Researcher: The target is a PAAR domain-containing protein from Pseudomonas carnis, possibly just one domain of it: MPAVVLIGHDHDCPMCGPTTINSGTRNVIVNGRAVALVGDTLGCGAVITSGSPSMTVNGKAVARVGDTSNHEGVLENGDASWLIN

The starting minibinder has 94 residues: SGMSEEELLEALRDFAKQNLGDEPKAQEVVLEKYRKLVKAFLENPDEAAVNKVAEELGDEAAKELEGEVSEETKETARDVVQAGVLVLFSKAMA

This is the structural model for those sequences.
């Protein structure tokens, strides 16, 4: 089960270089940080495009390590204490 | 091995308190849904099945809170019920 991605997690965007997860849902806070969903942004302006097939929040899939961005990125970092397929 | 029903409920109670802090009515409704979610999880710990149950329970929680709390709190409660799946699978698999 991959780790959930939270606001502030590091990402190395193929198009933009080092960036972080810039937004998330304020309705679900894990370790003091918002959980990122499909449609959330990175600091470089990329948008998360894939997420959990089984878990949604506010109709949007929860992002995990291995999910994708519209800059052809793959999210590398999450909180290993919080897992979902 | 894994957590008992009571241990899972305690983790879920803490999660609800973290996300609904000063909303005792919303917490009460969410905890009622969490009792049902834990039973569904223990009966069939399949992520897709449990997530579907959680979605239905979140909708029920929102309906019960309609007119009782702000719209923002109602929607937070819906989301917090559904996010209980994350707590269950993360704690049970730890």
């Amino acid at each position: 089960m991959p780790a959930v991605v939270l606001i502030g997690h590091d990402h190395d965007c193929p198009m933009c270089g080092p960036t972080t997860i810039n937004s998330g849902t304020r309705n679900v806070i894990v370790n003091g940080r918002a959980v990122a969903l499909v449609g959330d942004t990175l600091g470089c302006g990329a948008v998360i495009t894939s997420g959990s097939p089984s878990m949604t929040v506010n109709g949007k899939a929860v992002a995990r390590v291995g999910d994708t961005s519209n800059h052809e990125g793959v999210l590398e970092n999450g909180d290993a204490s919080w897992l979902i397929n | 091995s894994g957590m008992s029903e009571e241990e899972l409920l305690e983790a879920l109670r803490d999660f609800a308190k973290q996300n609904l802090g000063d909303e005792p009515k919303a917490q009460e409704v969410v905890l009622e849904k969490y009792r049902k979610l834990v039973k569904a999880f223990l009966e069939n710990p399949d992520e897709a099945a449990v997530n579907k149950v959680a979605e239905e329970l979140g909708d029920e929680a929102a309906k019960e809170l309609e007119g009782e709390v702000s719209e923002e709190t109602k929607e937070t409660a819906r989301d917090v019920v559904q996010a209980g799946v994350l707590v269950l699978f993360s704690k049970a698999m730890a």

Where do they meet?

Modeller: On the target's loops. Binder helix 4 runs past target R26, N27 and V28 to a hydrophobic patch around M55 and W82. Helix 3 meets target S54 and the C-terminal I84 and N85, while helix 1 reaches I29. All structures and binding effects here are computed from models, not measured.

Researcher: Binder N19 packs against target I29 and hydrogen-bonds to its backbone. Binder E47 hydrogen-bonds to target S54 and N85 and rests on I84. Do N19→Y and E47→M together impair binding?

Modeller: Yes, predicted binding is impaired, and the mutant has no reliable pose. Losing hydrogen bonds at both positions may be responsible. The starting design remains the parent.

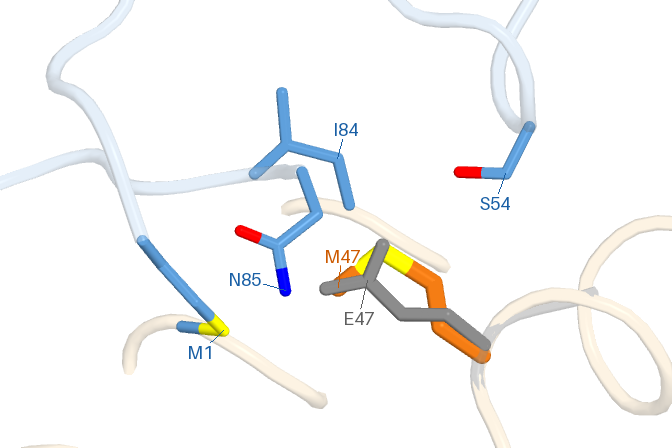
Binder E47→M, laid onto the parent's pose near target S54, I84 and N85, with the old side chain gray, the new one orange and target residues blue. These views use one predicted model apiece and draw its polar contacts as dashes; only those that persist from model to model count as bonds in the text.

Researcher: Binder F15 grazes target V28 to V30, and binder V87 sits against target W82. Is the F15→Y, V87→I mutant a stronger binder?

Modeller: No, it's predicted to be weaker, with an uncertain placement. Both side chains grow, so crowding is possible, but neither can be singled out.

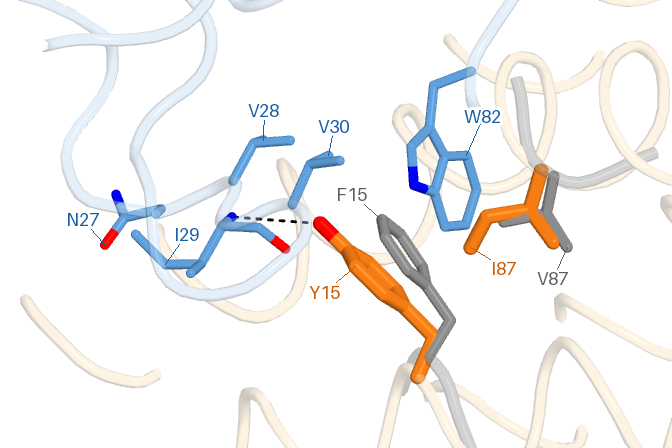
Binder F15→Y and V87→I with target N27 to V30 and W82.

Researcher: Binder Q18 skims target I29 to G32, and binder E72 forms a salt bridge with target R26. Any binding penalty from Q18→N with E72→D?

Modeller: None predicted, and no bonus either. N18 has no lasting contact, and binder L86 and M93 lose target V4 and M1, respectively. D72 keeps the salt bridge, suggesting a shorter acid suffices. The parent stays.

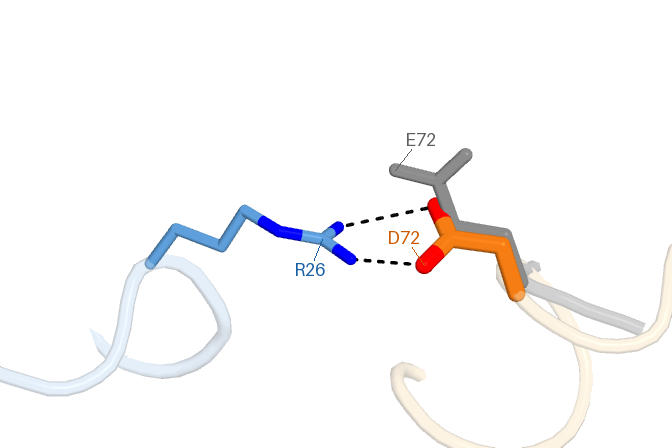
Binder E72→D beside target R26.

Researcher: Back to binder F15, at the edge of target V28 to V30, and now M93, which lies on target M1. Do F15→P and M93→F impair binding?

Modeller: Yes, in the prediction, and no dependable pose emerges. Proline lacks the backbone NH a helix needs and may distort helix 1, though F93 could contribute.

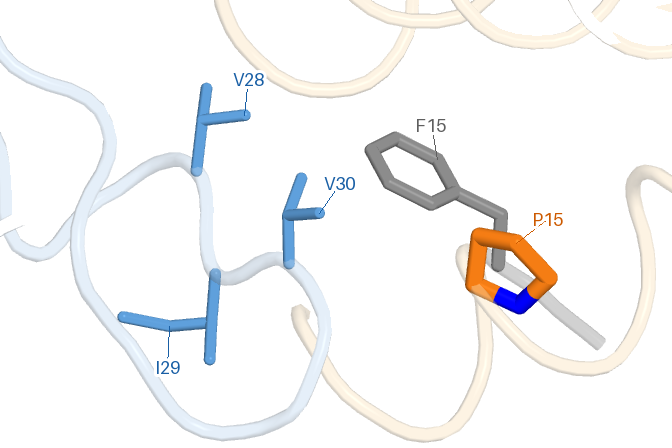
Binder F15→P, laid onto the parent's pose near target V28, I29 and V30.

Researcher: Is the N19→K, V87→I mutant stronger? Those binder positions contact target I29 and W82, respectively.

Modeller: No, it's predicted to be much weaker, and its position is unresolved. Lysine may be a poor substitute for a short amide bonding to the target's backbone. I87 also appeared in an earlier weakened mutant, so it is suspect too.

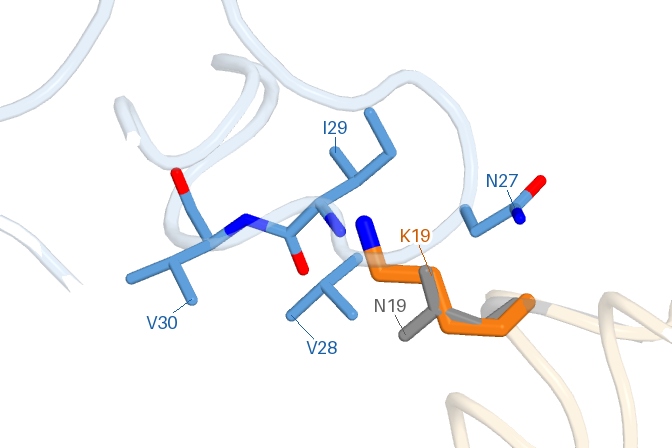
Binder N19→K, laid onto the parent's pose near target N27 to V30.

Researcher: Binder E10 and K63 have no regular target contact, while E47 meets target S54, I84 and N85. Any penalty from E10→A, E47→Q and K63→A?

Modeller: None; it's a large predicted bonus, and this becomes the parent. Q47 keeps those partners and adds a hydrogen bond to target S52. Binder V85 now packs on target M55, binder Q82 switches its hydrogen bonding from target T56 to N58's backbone, and binder N51 loses its bond to target S54's backbone. A neutral amide may suit the target's C-terminal carboxylate better than an acid does. The alanines stay out of contact but could stabilize their helices, so the credit can't be assigned.

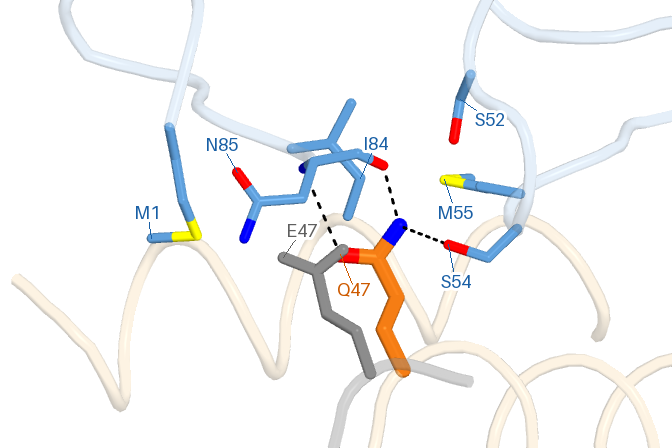
Binder E47→Q with target S52, S54, I84 and N85.

Researcher: Does Q82→S alone impair binding? Binder Q82 now hydrogen-bonds to the backbone of target N58.

Modeller: No, it improves predicted binding and is carried forward. S82 only brushes target M55 and T56, but binder N51 gains a hydrogen bond to T56. The smaller side chain may let that loop settle against helix 3.

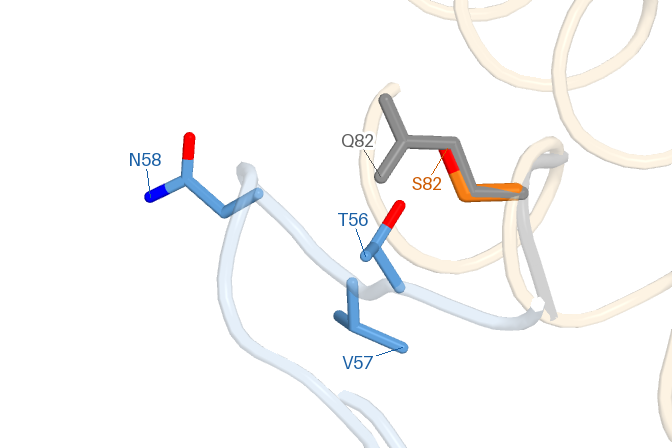
Binder Q82→S beside target T56, V57 and N58.

Researcher: In this parent, binder E55 hydrogen-bonds to target T56. Is the E55→K mutant stronger?

Modeller: No, it's a far weaker binder in the model. K55 finds no stable partner. Binder N51 trades target T56 for S54's backbone, and binder Q47 stops packing on S54. Lysine cannot accept a hydrogen bond as glutamate does, so this loop probably needs an acceptor here.

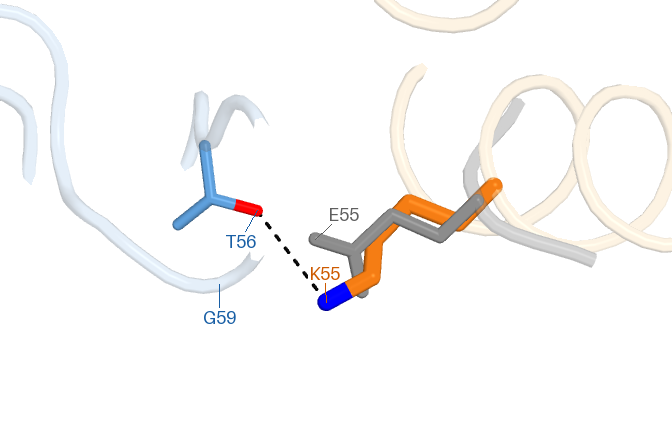
Binder E55→K near target T56 and G59.

Researcher: Binder E75 just reaches target N27, S82 brushes target M55 and T56, and V85 rests on M55. Any penalty from E75→D, S82→P and V85→I?

Modeller: Yes, a predicted penalty. The contacts are essentially unchanged and don't explain it, though proline may strain helix 4.

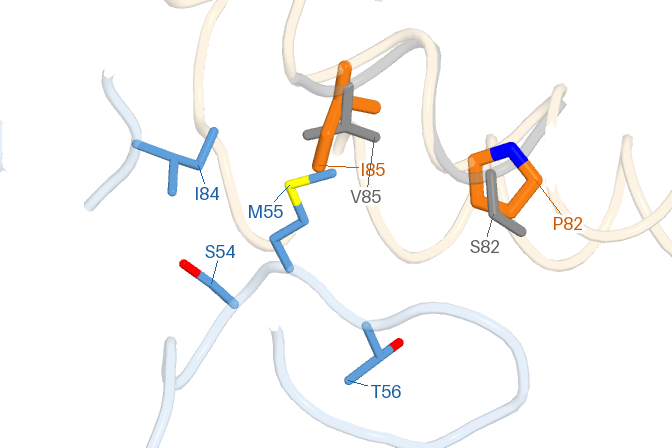
Binder V85→I and S82→P with target S54, M55, T56 and I84.

Researcher: Binder D79 hydrogen-bonds to target N27 and packs on V57. Binder R78 lightly touches target N58, and S82 target M55 and T56. Do R78→Y, D79→A and S82→R impair binding?

Modeller: Yes, predicted binding is severely impaired, with no credible pose. Alanine cannot make the bond to N27, and arginine puts bulk where a smaller residue helped. Either could matter, as could the tyrosine.

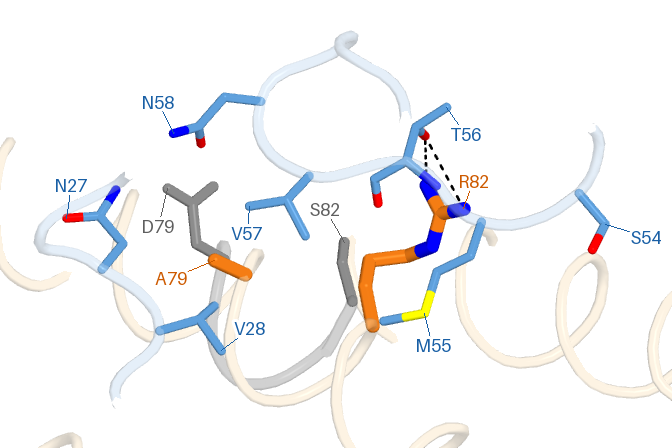
Binder D79→A and S82→R with target N27, V28 and S54 to N58.

Researcher: Is the A48→K, E55→Q, S82→D mutant stronger? Binder A48 grazes target S54, E55 bonds to target T56, and S82 sits lightly beside that loop.

Modeller: No, it's expected to bind about as well, so the parent stays. K48 remains peripheral. D82 packs on target V57 and bonds to N58's backbone, while binder N51 loses a bond to target T56. Q55 keeps its own bond to T56, suggesting that accepting a hydrogen bond matters more there than charge.

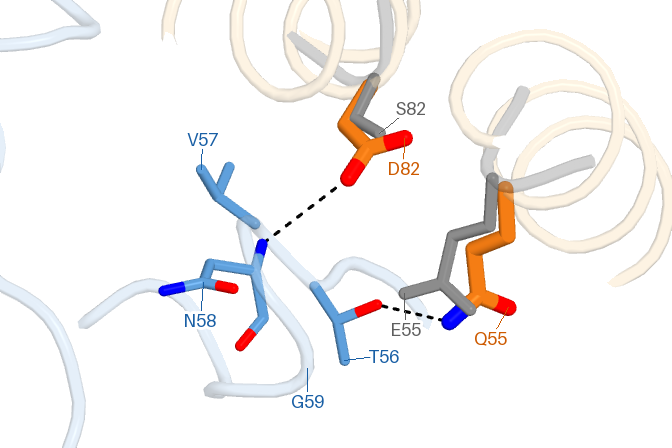
Binder S82→D and E55→Q with target T56 to G59.

Researcher: Binder A10 is out of contact, A83 lies on target V28, and L86 nestles among target V4, M55 and W82. Any penalty from A10→E, A83→V and L86→I?

Modeller: Yes, a heavy one is predicted. E10 touches nothing steadily, V83 adds target M55, and I86 exchanges target V4 for I84. Binder F15 reaches target W82. Binder Q47 and N51 lose packing on target S54, and N51 on M55, although N51 gains hydrogen bonds to S54. The beta-branched side chains may shift the helices, but losing A10 could also matter.

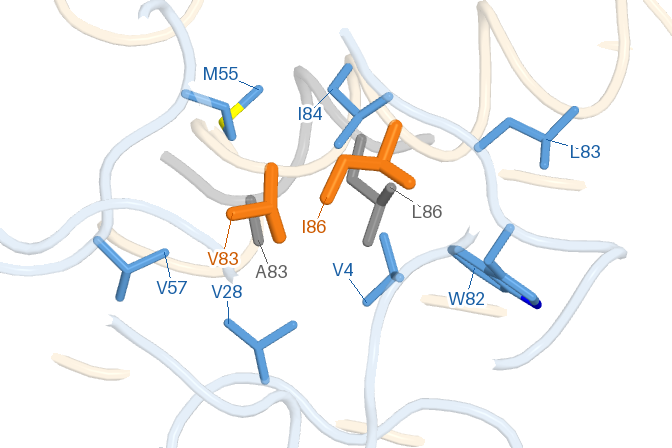
Binder L86→I and A83→V with target V4, V28, M55, W82 and I84.

Researcher: Binder Q47 holds target S54, I84 and N85, while E75 grazes target N27 and D79 bonds to it. Do Q47→M, E75→Y and D79→W impair binding?

Modeller: Yes, the model predicts a large loss and can't place the binder reliably. Hydrogen-bonding groups give way to hydrophobic ones at 47 and 79, and tryptophan may also be too big.

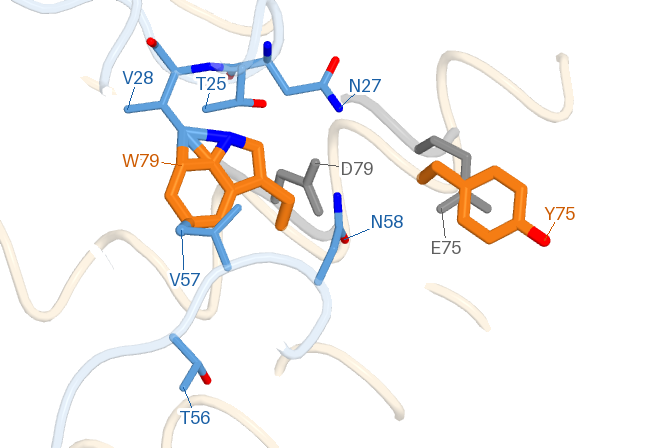
Binder D79→W and E75→Y with target N27, V28, V57 and N58.

Researcher: Take binder E75 and D79 again, both beside target N27, plus K91 at the edge of target W82. Is the E75→Y, D79→N, K91→Y mutant stronger?

Modeller: No, it's predicted to be far weaker. N79 keeps target V57 but loses N27. Y75 only skims target N27 and N58, and Y91 has no persistent contact. Binder N19 and L86 lose packing on target I29 and V4, respectively. N27 may prefer a carboxylate partner, though the tyrosines cloud that inference.

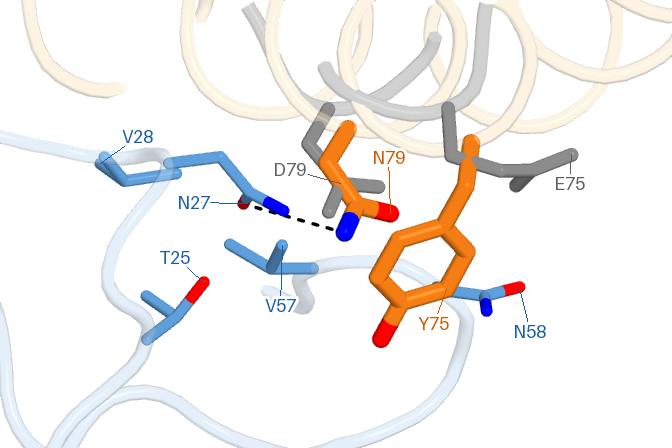
Binder D79→N and E75→Y with target N27, V57 and N58.

Researcher: Any penalty from E23→D with K52→A? Neither binder residue, one in a loop and one in helix 3, has a regular target contact.

Modeller: None in the prediction, and no bonus either. The replacements also stay clear of the target, which probably explains it. The parent is unchanged.

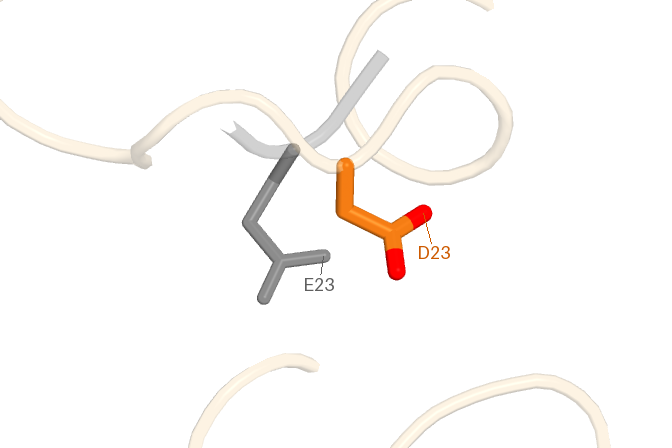
Binder E23→D, with no target residue near enough to draw.

Researcher: Binder N19 bonds to target I29's backbone, and L86 sits among target V4, M55 and W82. Do N19→D and L86→W impair binding?

Modeller: Yes, computed binding falls sharply, and the pose is undetermined. Aspartate cannot donate a hydrogen bond as asparagine can, and tryptophan may overfill the hydrophobic patch. Their effects can't be separated.

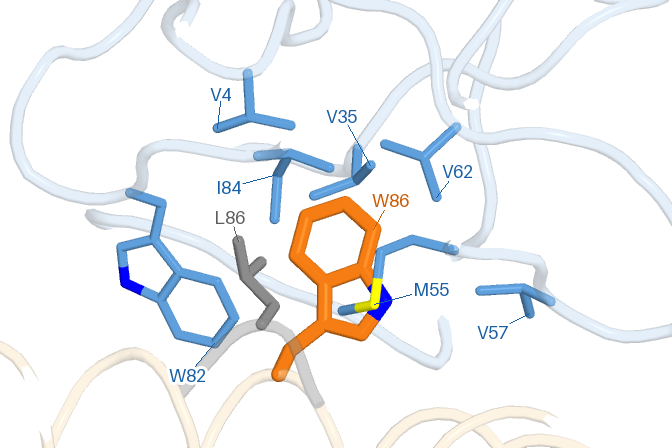
Binder L86→W with target V4, M55, V57, W82 and I84.

Researcher: Binder G2 is out of contact, Q47 meets target S54, I84 and N85, and E55 bonds to target T56. Is the G2→S, Q47→E, E55→A mutant stronger?

Modeller: No, it's a much weaker binder by prediction. E47 keeps most of glutamine's contacts, but S2 and A55 hold none. Binder N51 again trades target T56 for S54's backbone, and binder V85 leaves target M55. This resembles E55→K and fits the need for an acceptor, though restoring the acid at 47 may add to the loss.

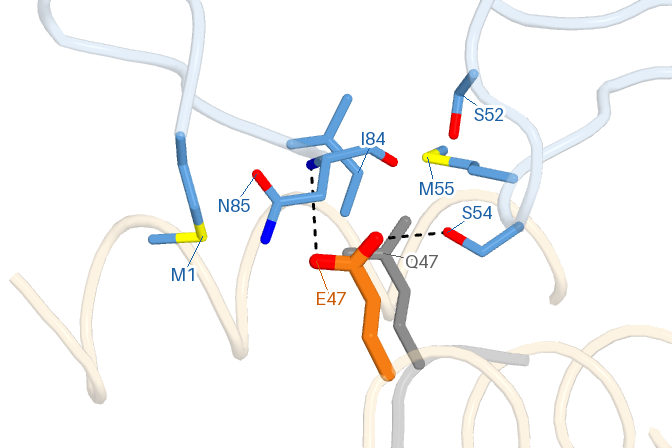
Binder Q47→E with target S52, S54, I84 and N85.

Researcher: Binder E75 grazes target N27, and F89 rests on target I84. Any penalty from E75→Q with F89→V?

Modeller: Neither penalty nor bonus is predicted, so the parent stays. Q75 only skims target N27 and N58. V89 keeps I84 and adds target M1, while binder Q47 loses packing on target S54. An aromatic ring seems unnecessary at 89.

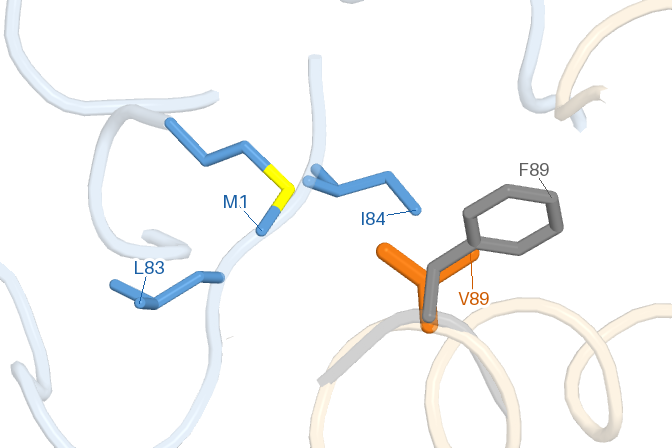
Binder F89→V with target M1, L83 and I84.

Researcher: Binder G2, in a loop, and A11, in helix 1, have no lasting target contact. Do G2→S and A11→L impair binding?

Modeller: No, they improve predicted binding, and both are kept. Neither new residue holds a target contact. Binder K91 gains a hydrogen bond to target S81's backbone, while binder L86 and F89 lose packing on target V4 and I84, respectively. Any effect is presumably indirect; the contacts don't establish the cause.

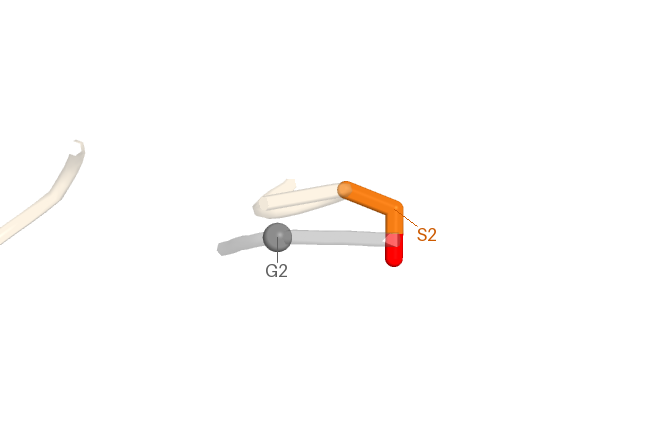
Binder G2→S, with no target residue near enough to draw.

Researcher: Which design is best overall?

Modeller: That last mutant, carrying G2→S, E10→A, A11→L, E47→Q, K63→A and Q82→S. Its modelled interface is confident, and its predicted binding is far better than the starting design's.

Its sequence is: SSMSEEELLALLRDFAKQNLGDEPKAQEVVLEKYRKLVKAFLENPDQAAVNKVAEELGDEAAAELEGEVSEETKETARDVVSAGVLVLFSKAMA

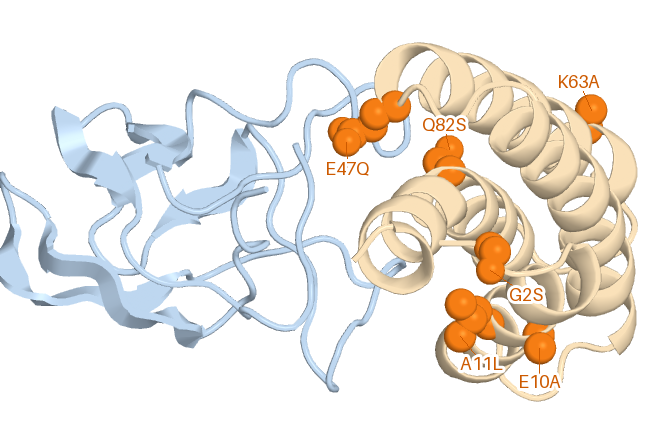
The final complex, with the target pale blue, the binder pale orange and side chains that differ from the start as orange spheres.

Researcher: What does this target want from a binder?

Modeller: The predictions favor a hydrophobic centre flanked by polar side chains that bond to the target's loops. Binder A83, V85, L86 and V87 cover target V28, M55, W82 and I84, with S90 and K91 bonding to the backbone nearby. On helix 3, they favor neutral Q47 by the target's C-terminus, N51 against target T56, and an acceptor at 55, glutamate or glutamine. Binder 82 does better as serine than as glutamine. Elsewhere they favor binder N19 at target I29, T76 and D79 at target N27, and an acid at 72 for target R26.

They argue most clearly against lysine at binder 55. From combined mutations, and so less certainly, they also discourage helical prolines, replacing N19 or D79, methionine at 47, bulk at 82, and larger or newly beta-branched side chains at 83, 86 and 87.